A lysine on a loop of PaaD, a phenylacetic acid degradation protein from Bacillaceae, is the most distinctive residue of this site: a positive charge set between a phenylalanine and a leucine. Nearby strands offer mostly nonpolar side chains, and a second loop adds more charges. The binder is a 116-residue nanobody. All structures and binding effects described here are computed predictions, not experimental measurements.

Target sequence: MNKAIFDFMSNDPFARSLGMSITSVEEGFAKLSMTVDDSMVNFHGAMHGGVIFALADSAFALASNSYGSVAVGINVSMNFIKAAMPGDKLIAEASEVSKNFKLGIYQMKVKNESGDLIATAEGMVYRKKDKFGELV

Starting nanobody: EVKLVESGGGLVQPGGSLRLSCAASGSDSNLFVMGWYRQTPGKQRDLVADIIIYGDTDYGDSVKGRFTISRDNTKNTVYLQMNSLKPEDTAVYYCYGLNIGQPPYWGQGTQVTVSS

Backbone model:
């Protein structure tokens, strides 16, 4: 993993505001975690689906941009499988399913520490010529 | 099978304009990405511009601000408006189309010549 690319992507104020921690990023793969706090619940008292999406989306962005070329998310589809509750630690992984020079497909899984599947998602990116994380 | 038919190439003076068109036909002609590469003799093809079905675009550095790509999804056709043409824009321009999981489709190429 190129350090300049990693440093650029790790500076994410939104992900930081939700307490996300990057566990690993490799070309086409990312793993990160967060803990559900009391402010992240829906009106049923379970983790808001929007926060589950944010976690999976962050993994998707890291995995797809891990090559240093700008990759723009253009579609994401998510299935919510099991509720998460305040105090749960969630782990999201994004893995590359397919890639060519303009398009990439990624699969995301969100699990709790017990290995229960919380959500799945699939996303597509449009890969652009623009680069980032280059040394000045 | 997808067939790409290019048109609009030719000879133009420096500073002039040309508009290229490329129509896709055949089964699976709903191409997610359509665009243009160009090639000069002895060199590899370089990206000119492409556009996805949702309208987002990508441009090669040397053409930004001078060329505009667009598409008409109802006609499966992509257009390249080339303005402020320079002698270094002289090349064979190849239309291409791409979907995930398939090899790219290429047109036959159309010559653009910018004569100083």
């Amino acid at each position: 993993m190129n350090k300049a690319i990693f440093d650029f992507m790790s500076n994410d104020p939104f992900a930081r505001s939700l307490g996300m921690s990057i566990t690993s990023v490799e070309e086409g793969f990312a793993k990160l975690s967060m803990t559900v706090d009391d402010s992240m619940v829906n009106f049923h008292g379970a983790m808001h689906g929007g926060v589950i999406f944010a976690l999976a989306d962050s993994a998707f962005a890291l995995a797809s941009n891990s090559y240093g070329s700008v990759a723009v998310g253009i579609n994401v589809s998510m299935n919510f499988i099991k509720a998460a509750m305040p105090g749960d630690k969630l782990i999201a992984e994004a893995s590359e399913v397919s890639k060519n020079f303009k398009l990439g497909i990624y699969q995301m899984k969100v699990k709790n520490e017990s290995g229960d599947l919380i959500a799945t998602a699939e996303g597509m990116v449009y890969r652009k010529k623009d680069k980032f994380g280059e040394l000045v | 099978e997808v067939k790409l038919v290019e048109s609009g190439g030719g000879l133009v003076q420096p500073g002039g304009s040309l508009r290229l068109s490329c129509a896709a036909s055949g089964s699976d002609s709903n191409l997610f990405v359509m665009g243009w590469y160009r090639q000069t003799p002895g060199k590899q093809r370089d990206l000119v511009a492409d556009i996805i079905i949702y309208g987002d675009t990508d441009y090669g550095d040397s053409v930004k601000g001078r060329f505009t790509i667009s598409r008409d999804n109802t006609k499966n056709t992509v257009y390249l408006q080339m303005n402020s043409l320079k002698p270094e824009d002289t090349a064979v321009y190849y239309c291409y189309g791409l979907n995930i999981g398939q090899p790219p489709y290429w047109g036959q190429g159309t010559q653009v010549t910018v004569s100083s």

Numbering runs sequentially along each chain, not by an antibody scheme. At the start, the binder's Asp50 and Asp58 in CDR2 both form salt bridges with that target lysine, Lys102, while CDR1 and CDR3 gather around the target's Leu103.

## Trial 1: D50P and I51V

Binder Asp50 pairs with target Lys102 and hydrogen-bonds to target Tyr126, which binder Ile51 only grazes. Together, D50P and I51V bring a large predicted loss, and the variant cannot be placed reliably. Proline removes both the charge and the backbone NH, a likely cause, though the two changes are not separated.

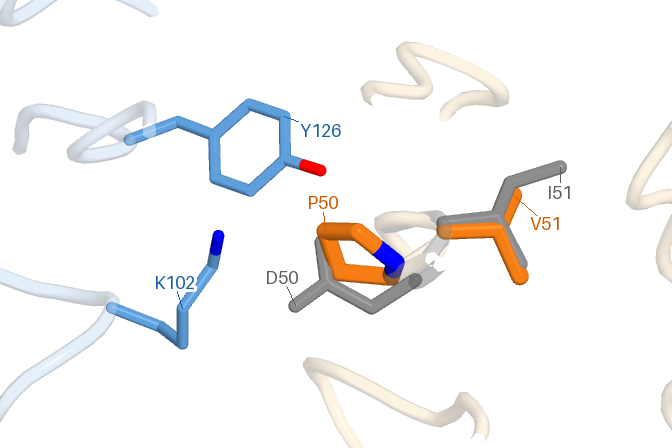
D50P and I51V laid onto the earlier design's pose near target Lys102 and Tyr126, with old side chains gray, new ones orange and target residues blue. Each close-up shows one of several predicted models, with close polar atoms joined by dashes; the text goes by what most predictions agree on, which may be fewer bonds.

## Trial 2: L98N

Leu98 in CDR3 rests against the target's Asn100, Phe101 and Lys102. With L98N, predicted affinity decreases. The asparagine hydrogen-bonds to target Asn100 but gives up the packing, apparently a poor exchange in these surroundings.

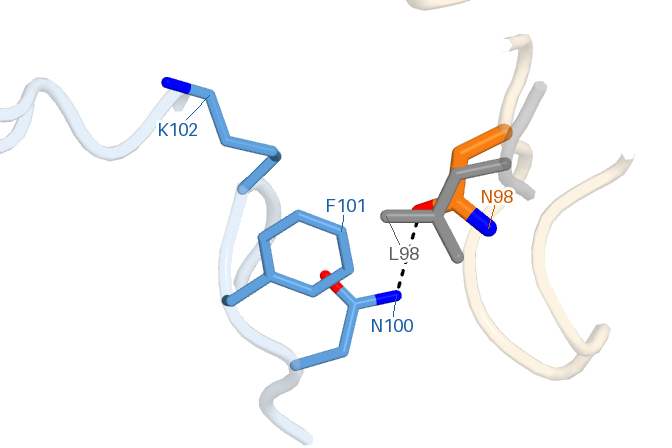
L98N beside target Asn100, Phe101 and Lys102.

## Trial 3: I52D, L98R, N99A and I100F

Binder Ile52 contacts target Ile74 and Tyr126. In CDR3, Leu98 lies along the target's Lys102 loop, Asn99 makes only glancing contact, and Ile100 meets target Ser98, Leu103 and Ile105. The predicted effect of the four changes is strongly negative, with no dependable pose. New charges at two packing positions may be responsible, as may the bulkier phenylalanine.

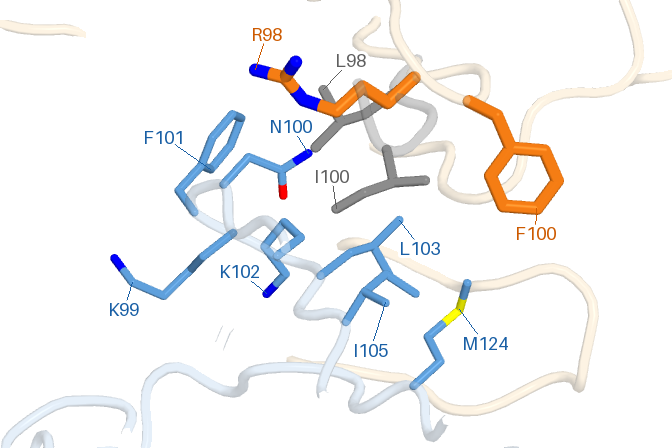
I100F and L98R laid onto the earlier design's pose, with target Phe101, Lys102, Leu103 and Ile105.

## Trial 4: D56F and D58S

Binder Asp56 touches target Tyr126 and forms a salt bridge with target Lys128. Binder Asp58 pairs with the target's Lys102 and hydrogen-bonds to its Tyr126 and Lys129. The variant is predicted to bind far worse, and its placement is uncertain. Removing two acids from a lysine-rich surface is a plausible cause, though they need not matter equally.

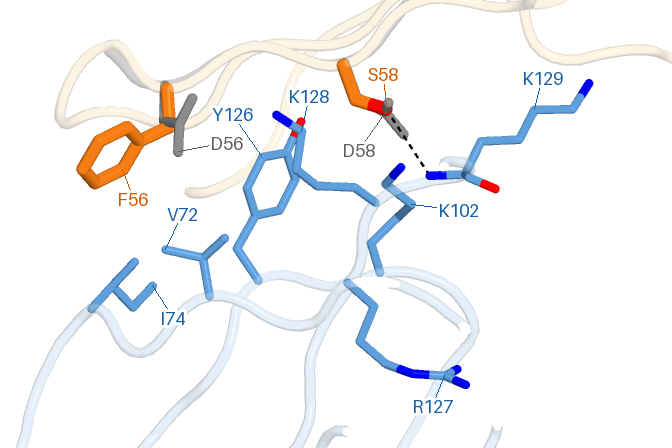
D58S and D56F with target Lys102, Tyr126, Lys128 and Lys129.

## Trial 5: Y96F

Y96F removes the hydroxyl from CDR3's Tyr96, which leans on target Phe101. Predicted affinity is essentially unchanged. Phenylalanine keeps the contact, suggesting that the ring is the useful part. The change is not kept.

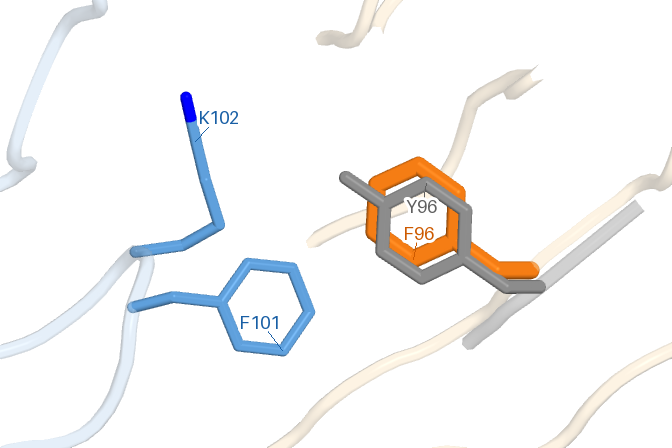
Y96F next to target Phe101 and Lys102.

## Trial 6: I100L

I100L shifts the branch point of binder Ile100, which sits against target Ser98, Leu103 and Ile105. The result is a predicted loss. Leucine keeps those partners and adds target Lys99, so the contacts do not explain the result.

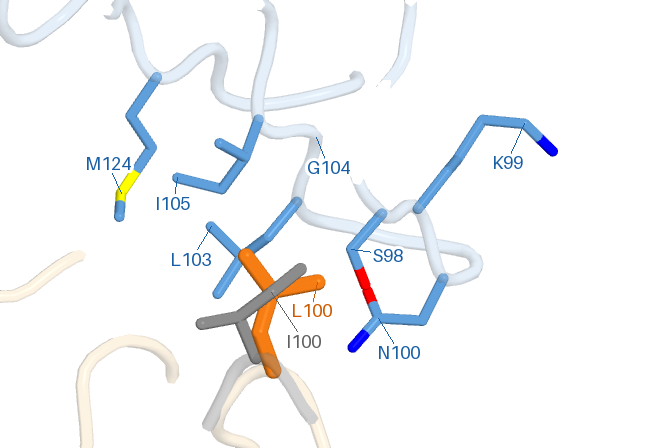
I100L among target Ser98, Lys99, Leu103 and Ile105.

## Trial 7: F32L, I52L, D56S and T57H

Phe32 in CDR1 covers target Ile74, Leu103 and Met124. In CDR2, Ile52 and Asp56 touch target Tyr126, and Asp56 and Thr57 make polar contacts with target Lys128. Predicted affinity decreases. Binder Leu32 no longer reaches target Ile74, and both the salt bridge and the backbone hydrogen bond to Lys128 disappear. Any of these losses could contribute.

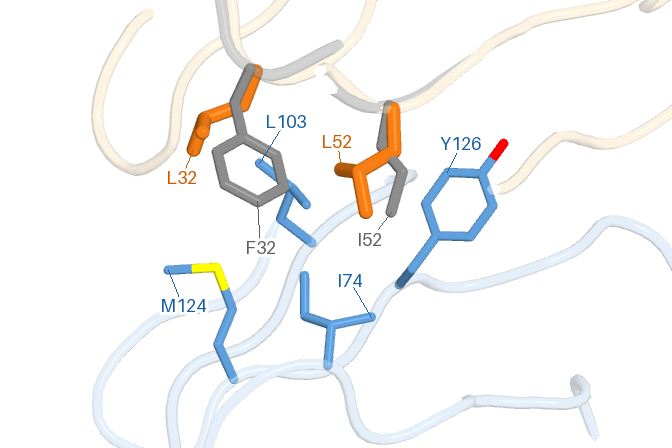
F32L and I52L with target Ile74, Leu103, Met124 and Tyr126.

## Trial 8: D58L

D58L alone replaces the binder aspartate that links target Lys102, Tyr126, Lys128 and Lys129. The predicted loss is large, and no reliable pose emerges. Leucine is similar in size but can form neither a salt bridge nor a side-chain hydrogen bond, so this position probably needs aspartate's polar chemistry.

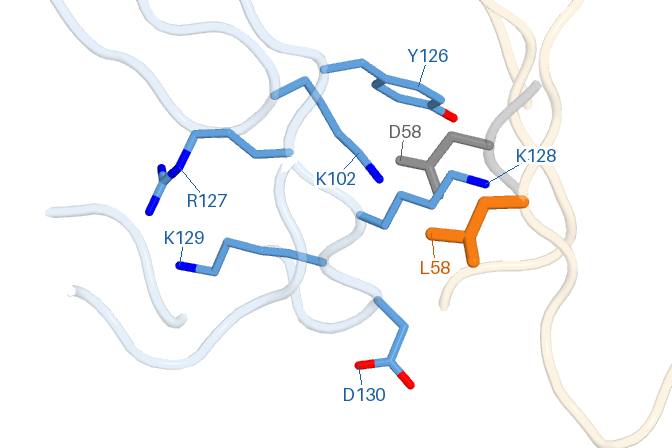
D58L facing target Lys102, Tyr126, Lys128 and Lys129.

## Trial 9: D50S, D58E, Y96D and L98F

The binder's Asp50 and Asp58 hold target Lys102, while its Tyr96 and Leu98 contact target Phe101. This combination is predicted to bind much worse, leaving no trustworthy contacts to inspect. It probably disturbs charge pairing and ring packing at once, and does not show whether glutamate alone would serve at position 58.

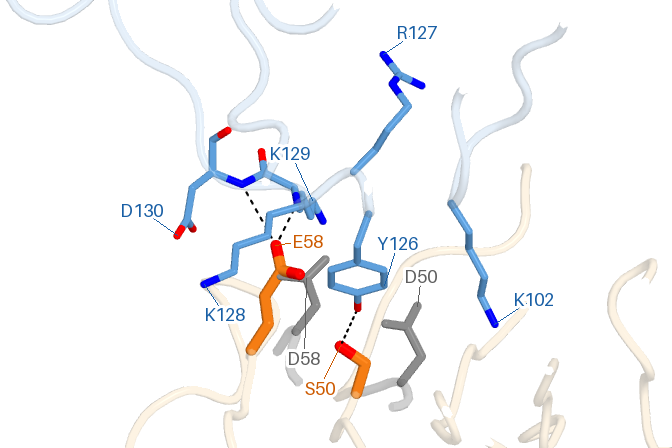
D58E and D50S near target Lys102, Tyr126 and Lys129.

## Trial 10: D56M and I100P

The working design is still the starting nanobody, with Asp56 on target Tyr126 and Lys128, and Ile100 on target Ser98, Leu103 and Ile105. D56M with I100P gives a predicted gain, and both are carried forward.

Methionine trades the salt bridge for contact with target Val72, Ile74 and Tyr126. Proline settles on target Leu103, Ile105 and Met124, and binder Gln102 gains a backbone hydrogen bond to target Asn100. Better nonpolar coverage and a stiffer CDR3 are both plausible reasons.

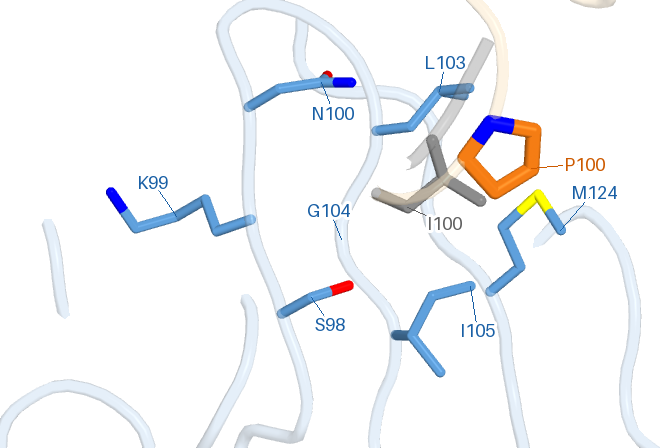
I100P with target Asn100, Leu103, Ile105 and Met124.

## Trial 11: V33Y and N99Q

Val33 in CDR1 fits against target Lys102 and Leu103, and binder Asn99 now makes a backbone hydrogen bond to target Asn100. Predicted affinity decreases sharply, and the pose becomes uncertain. Tyrosine may be too large for the valine's space, although N99Q could share the blame.

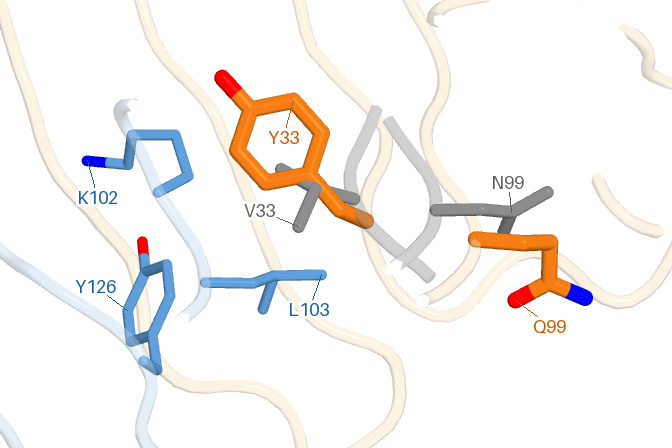
V33Y and N99Q with target Lys102, Leu103 and Tyr126.

## Trial 12: L31F, I52T, Y96F and L98N

In the working design, Leu31 has no lasting target contact and Ile52 touches target Ile74 and Tyr126. Binder Tyr96 just brushes target Lys102, and binder Leu98 meets target Asn100 and Lys102. The predicted effect is positive, and all four changes are kept.

Binder Phe96 lies against target Phe101 and Lys102, framework Trp106 joins it on Phe101, and binder Asn98 hydrogen-bonds to the Lys102 backbone. Binder Thr52 stays on target Tyr126, while Phe31 in CDR1 remains unengaged. A better fit around the target loop may explain the gain. L98N alone was a predicted loss and Y96F neutral, so either their context matters or the other changes outweigh them.

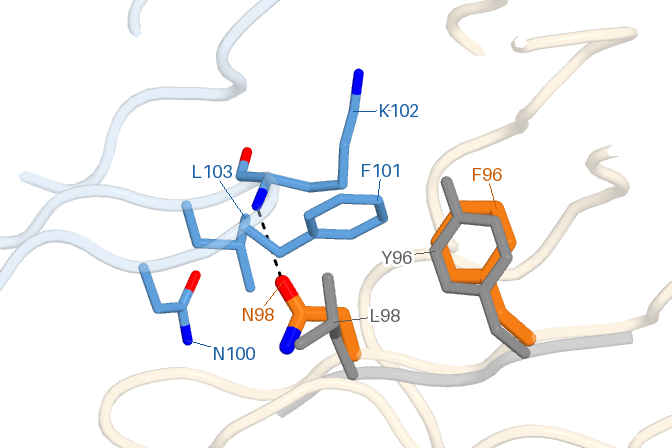
L98N and Y96F along target Asn100, Phe101, Lys102 and Leu103.

## Trial 13: F96G and P100K

Binder Phe96 contacts target Phe101 and Lys102, and binder Pro100 covers target Leu103, Ile105 and Met124. Changing both brings a large predicted loss. Glycine makes no stable contact, and the new lysine loses Leu103. The binder's Trp106 also leaves Phe101, and its Asn98 loses the hydrogen bond. Packing around the target loop seems to unravel, though neither change is isolated.

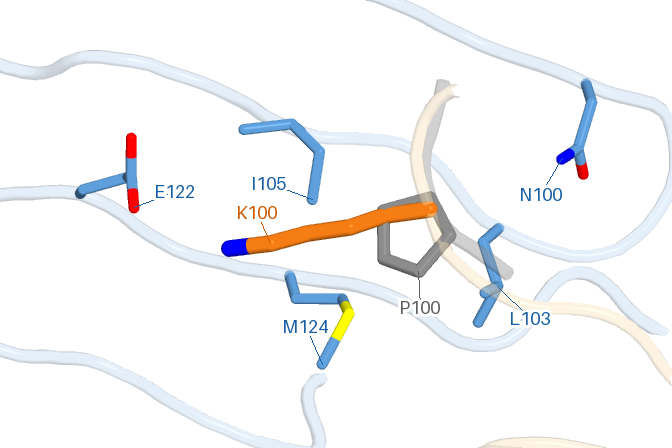
P100K near target Leu103, Ile105, Glu122 and Met124.

## Trial 14: T57V

Binder Thr57 makes a backbone hydrogen bond to target Lys128. T57V is predicted to bind about as well. Valine only skims target Tyr126 and Lys128, which suggests the bond contributes little. The working design keeps threonine.

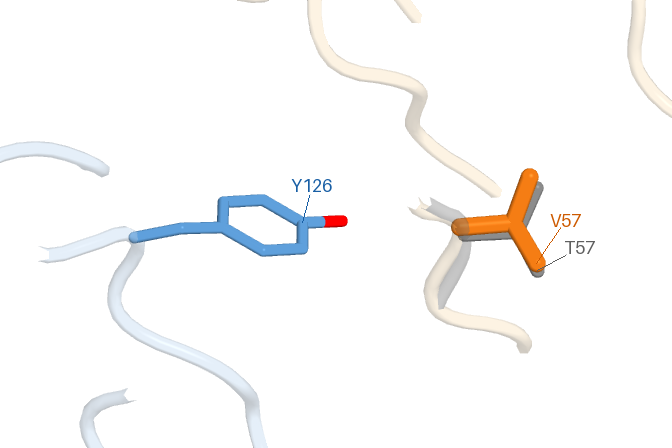
T57V beside target Tyr126.

## Trial 15: F32L

Binder Phe32 now rests on target Leu103 and Met124. The predicted effect of F32L is neutral, and it is not adopted. Leucine reaches both partners, so an aromatic ring appears unnecessary here.

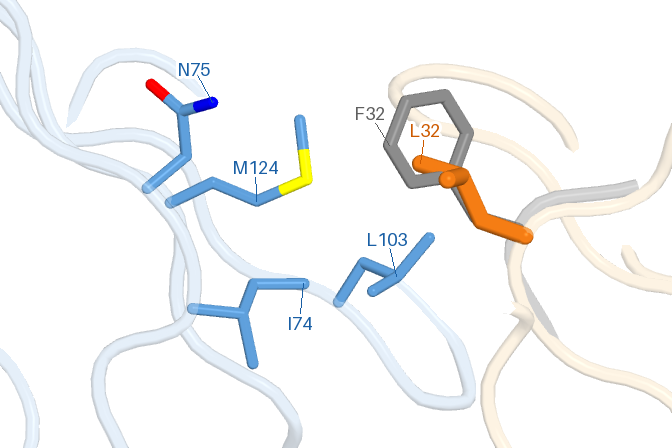
F32L with target Ile74, Asn75, Leu103 and Met124.

## Trial 16: F32K

F32K puts a charged side chain in place of the same binder ring on target Leu103 and Met124. Predicted affinity increases, and the change joins the working design. Lysine keeps both contacts, presumably through its hydrocarbon stem. Meanwhile, target Lys102 gains a hydrogen bond from binder Tyr37 and packing from binder Tyr37 and Asp50, but loses its salt bridge with binder Asp58. Position 32 may be partly exposed and better suited to a polar group.

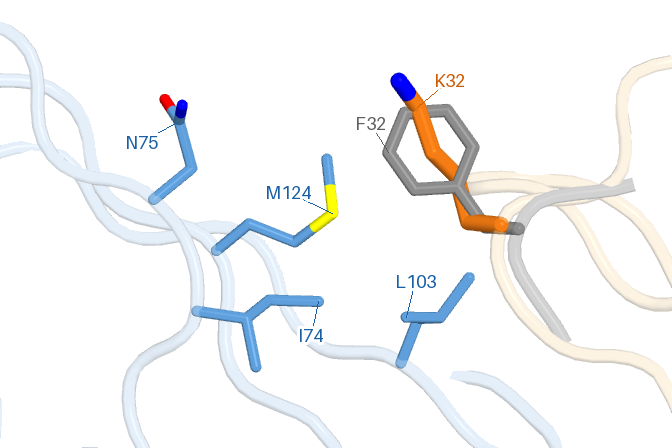
F32K near target Ile74, Asn75, Leu103 and Met124.

## Trial 17: N99F

Binder Asn99 meets target Asn100 through a backbone hydrogen bond. N99F leaves predicted affinity about level and is not kept. The bond survives, consistent with a minor role for the side chain. Binder Asp50 and Thr57 each lose a backbone hydrogen bond at no evident cost.

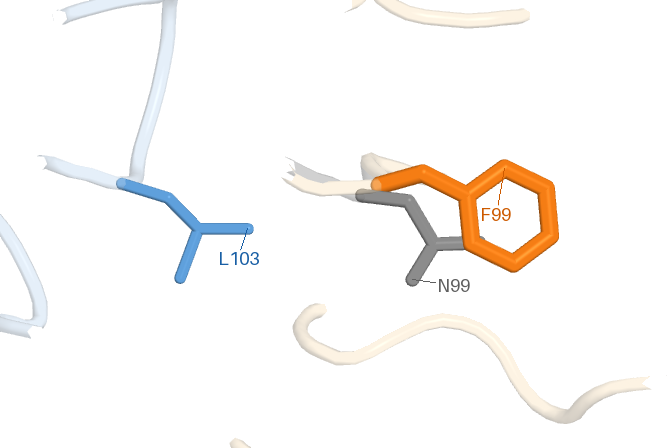
N99F with target Leu103.

## Trial 18: K32T

K32T shortens binder Lys32, which spans target Leu103 and Met124. There is no appreciable predicted gain or loss, and lysine stays. Threonine touches only Leu103, and binder Tyr37 loses its contacts with target Lys102, so those contacts are a doubtful explanation for the F32K result. A preference for polarity better fits all four residues seen at position 32.

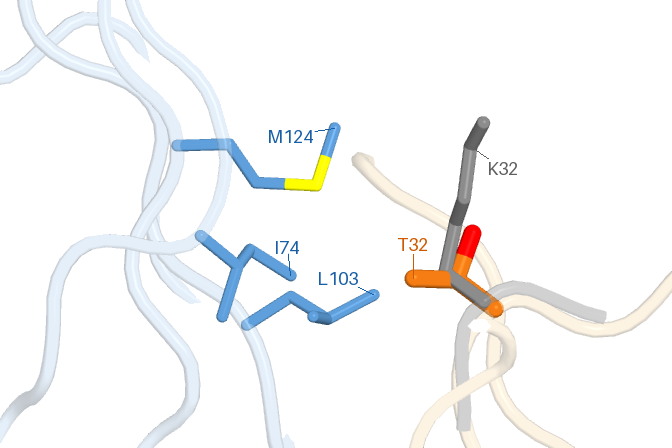
K32T beside target Ile74, Leu103 and Met124.

## The resulting design

The best design overall is that of trial 16, carrying L31F, F32K, I52T, D56M, Y96F, L98N and I100P. It is predicted to bind far better than the start, and its interface is modelled with confidence.

Final nanobody: EVKLVESGGGLVQPGGSLRLSCAASGSDSNFKVMGWYRQTPGKQRDLVADITIYGMTDYGDSVKGRFTISRDNTKNTVYLQMNSLKPEDTAVYYCFGNNPGQPPYWGQGTQVTVSS

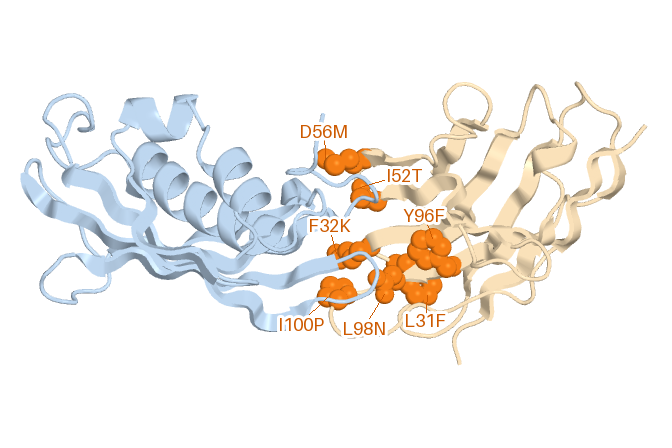
The whole final complex, with the target pale blue, the binder pale orange and side chains that differ from the start as orange spheres.

## What this target wants

The predictions favor aspartates at binder positions 50 and 58. In the final model, Asp50 pairs with target Lys102, both hydrogen-bond to target Tyr126, and Asp58 also bonds to the backbone of target Lys129. Every variant replacing either has a large predicted loss, though only Asp58 is tested alone.

Around this polar core, the predictions favor nonpolar packing: a ring at binder position 96 against target Phe101, a compact valine at 33, methionine at 56 over target Val72 and Ile74, and proline at 100 over target Leu103, Ile105 and Met124. Support for the methionine and proline, as for binder Thr52 and Asn98, comes from combined changes. Binder position 32 does best with lysine or threonine, while 57 and 99 tolerate the single nonpolar changes tried.

The predictions argue against removing the two core acids and against leucine in place of isoleucine at binder position 100. Less certainly, because they come bundled with other changes, they also disfavor a bulky residue at 33, loss of the ring at 96, and positive charge at 98 or 100.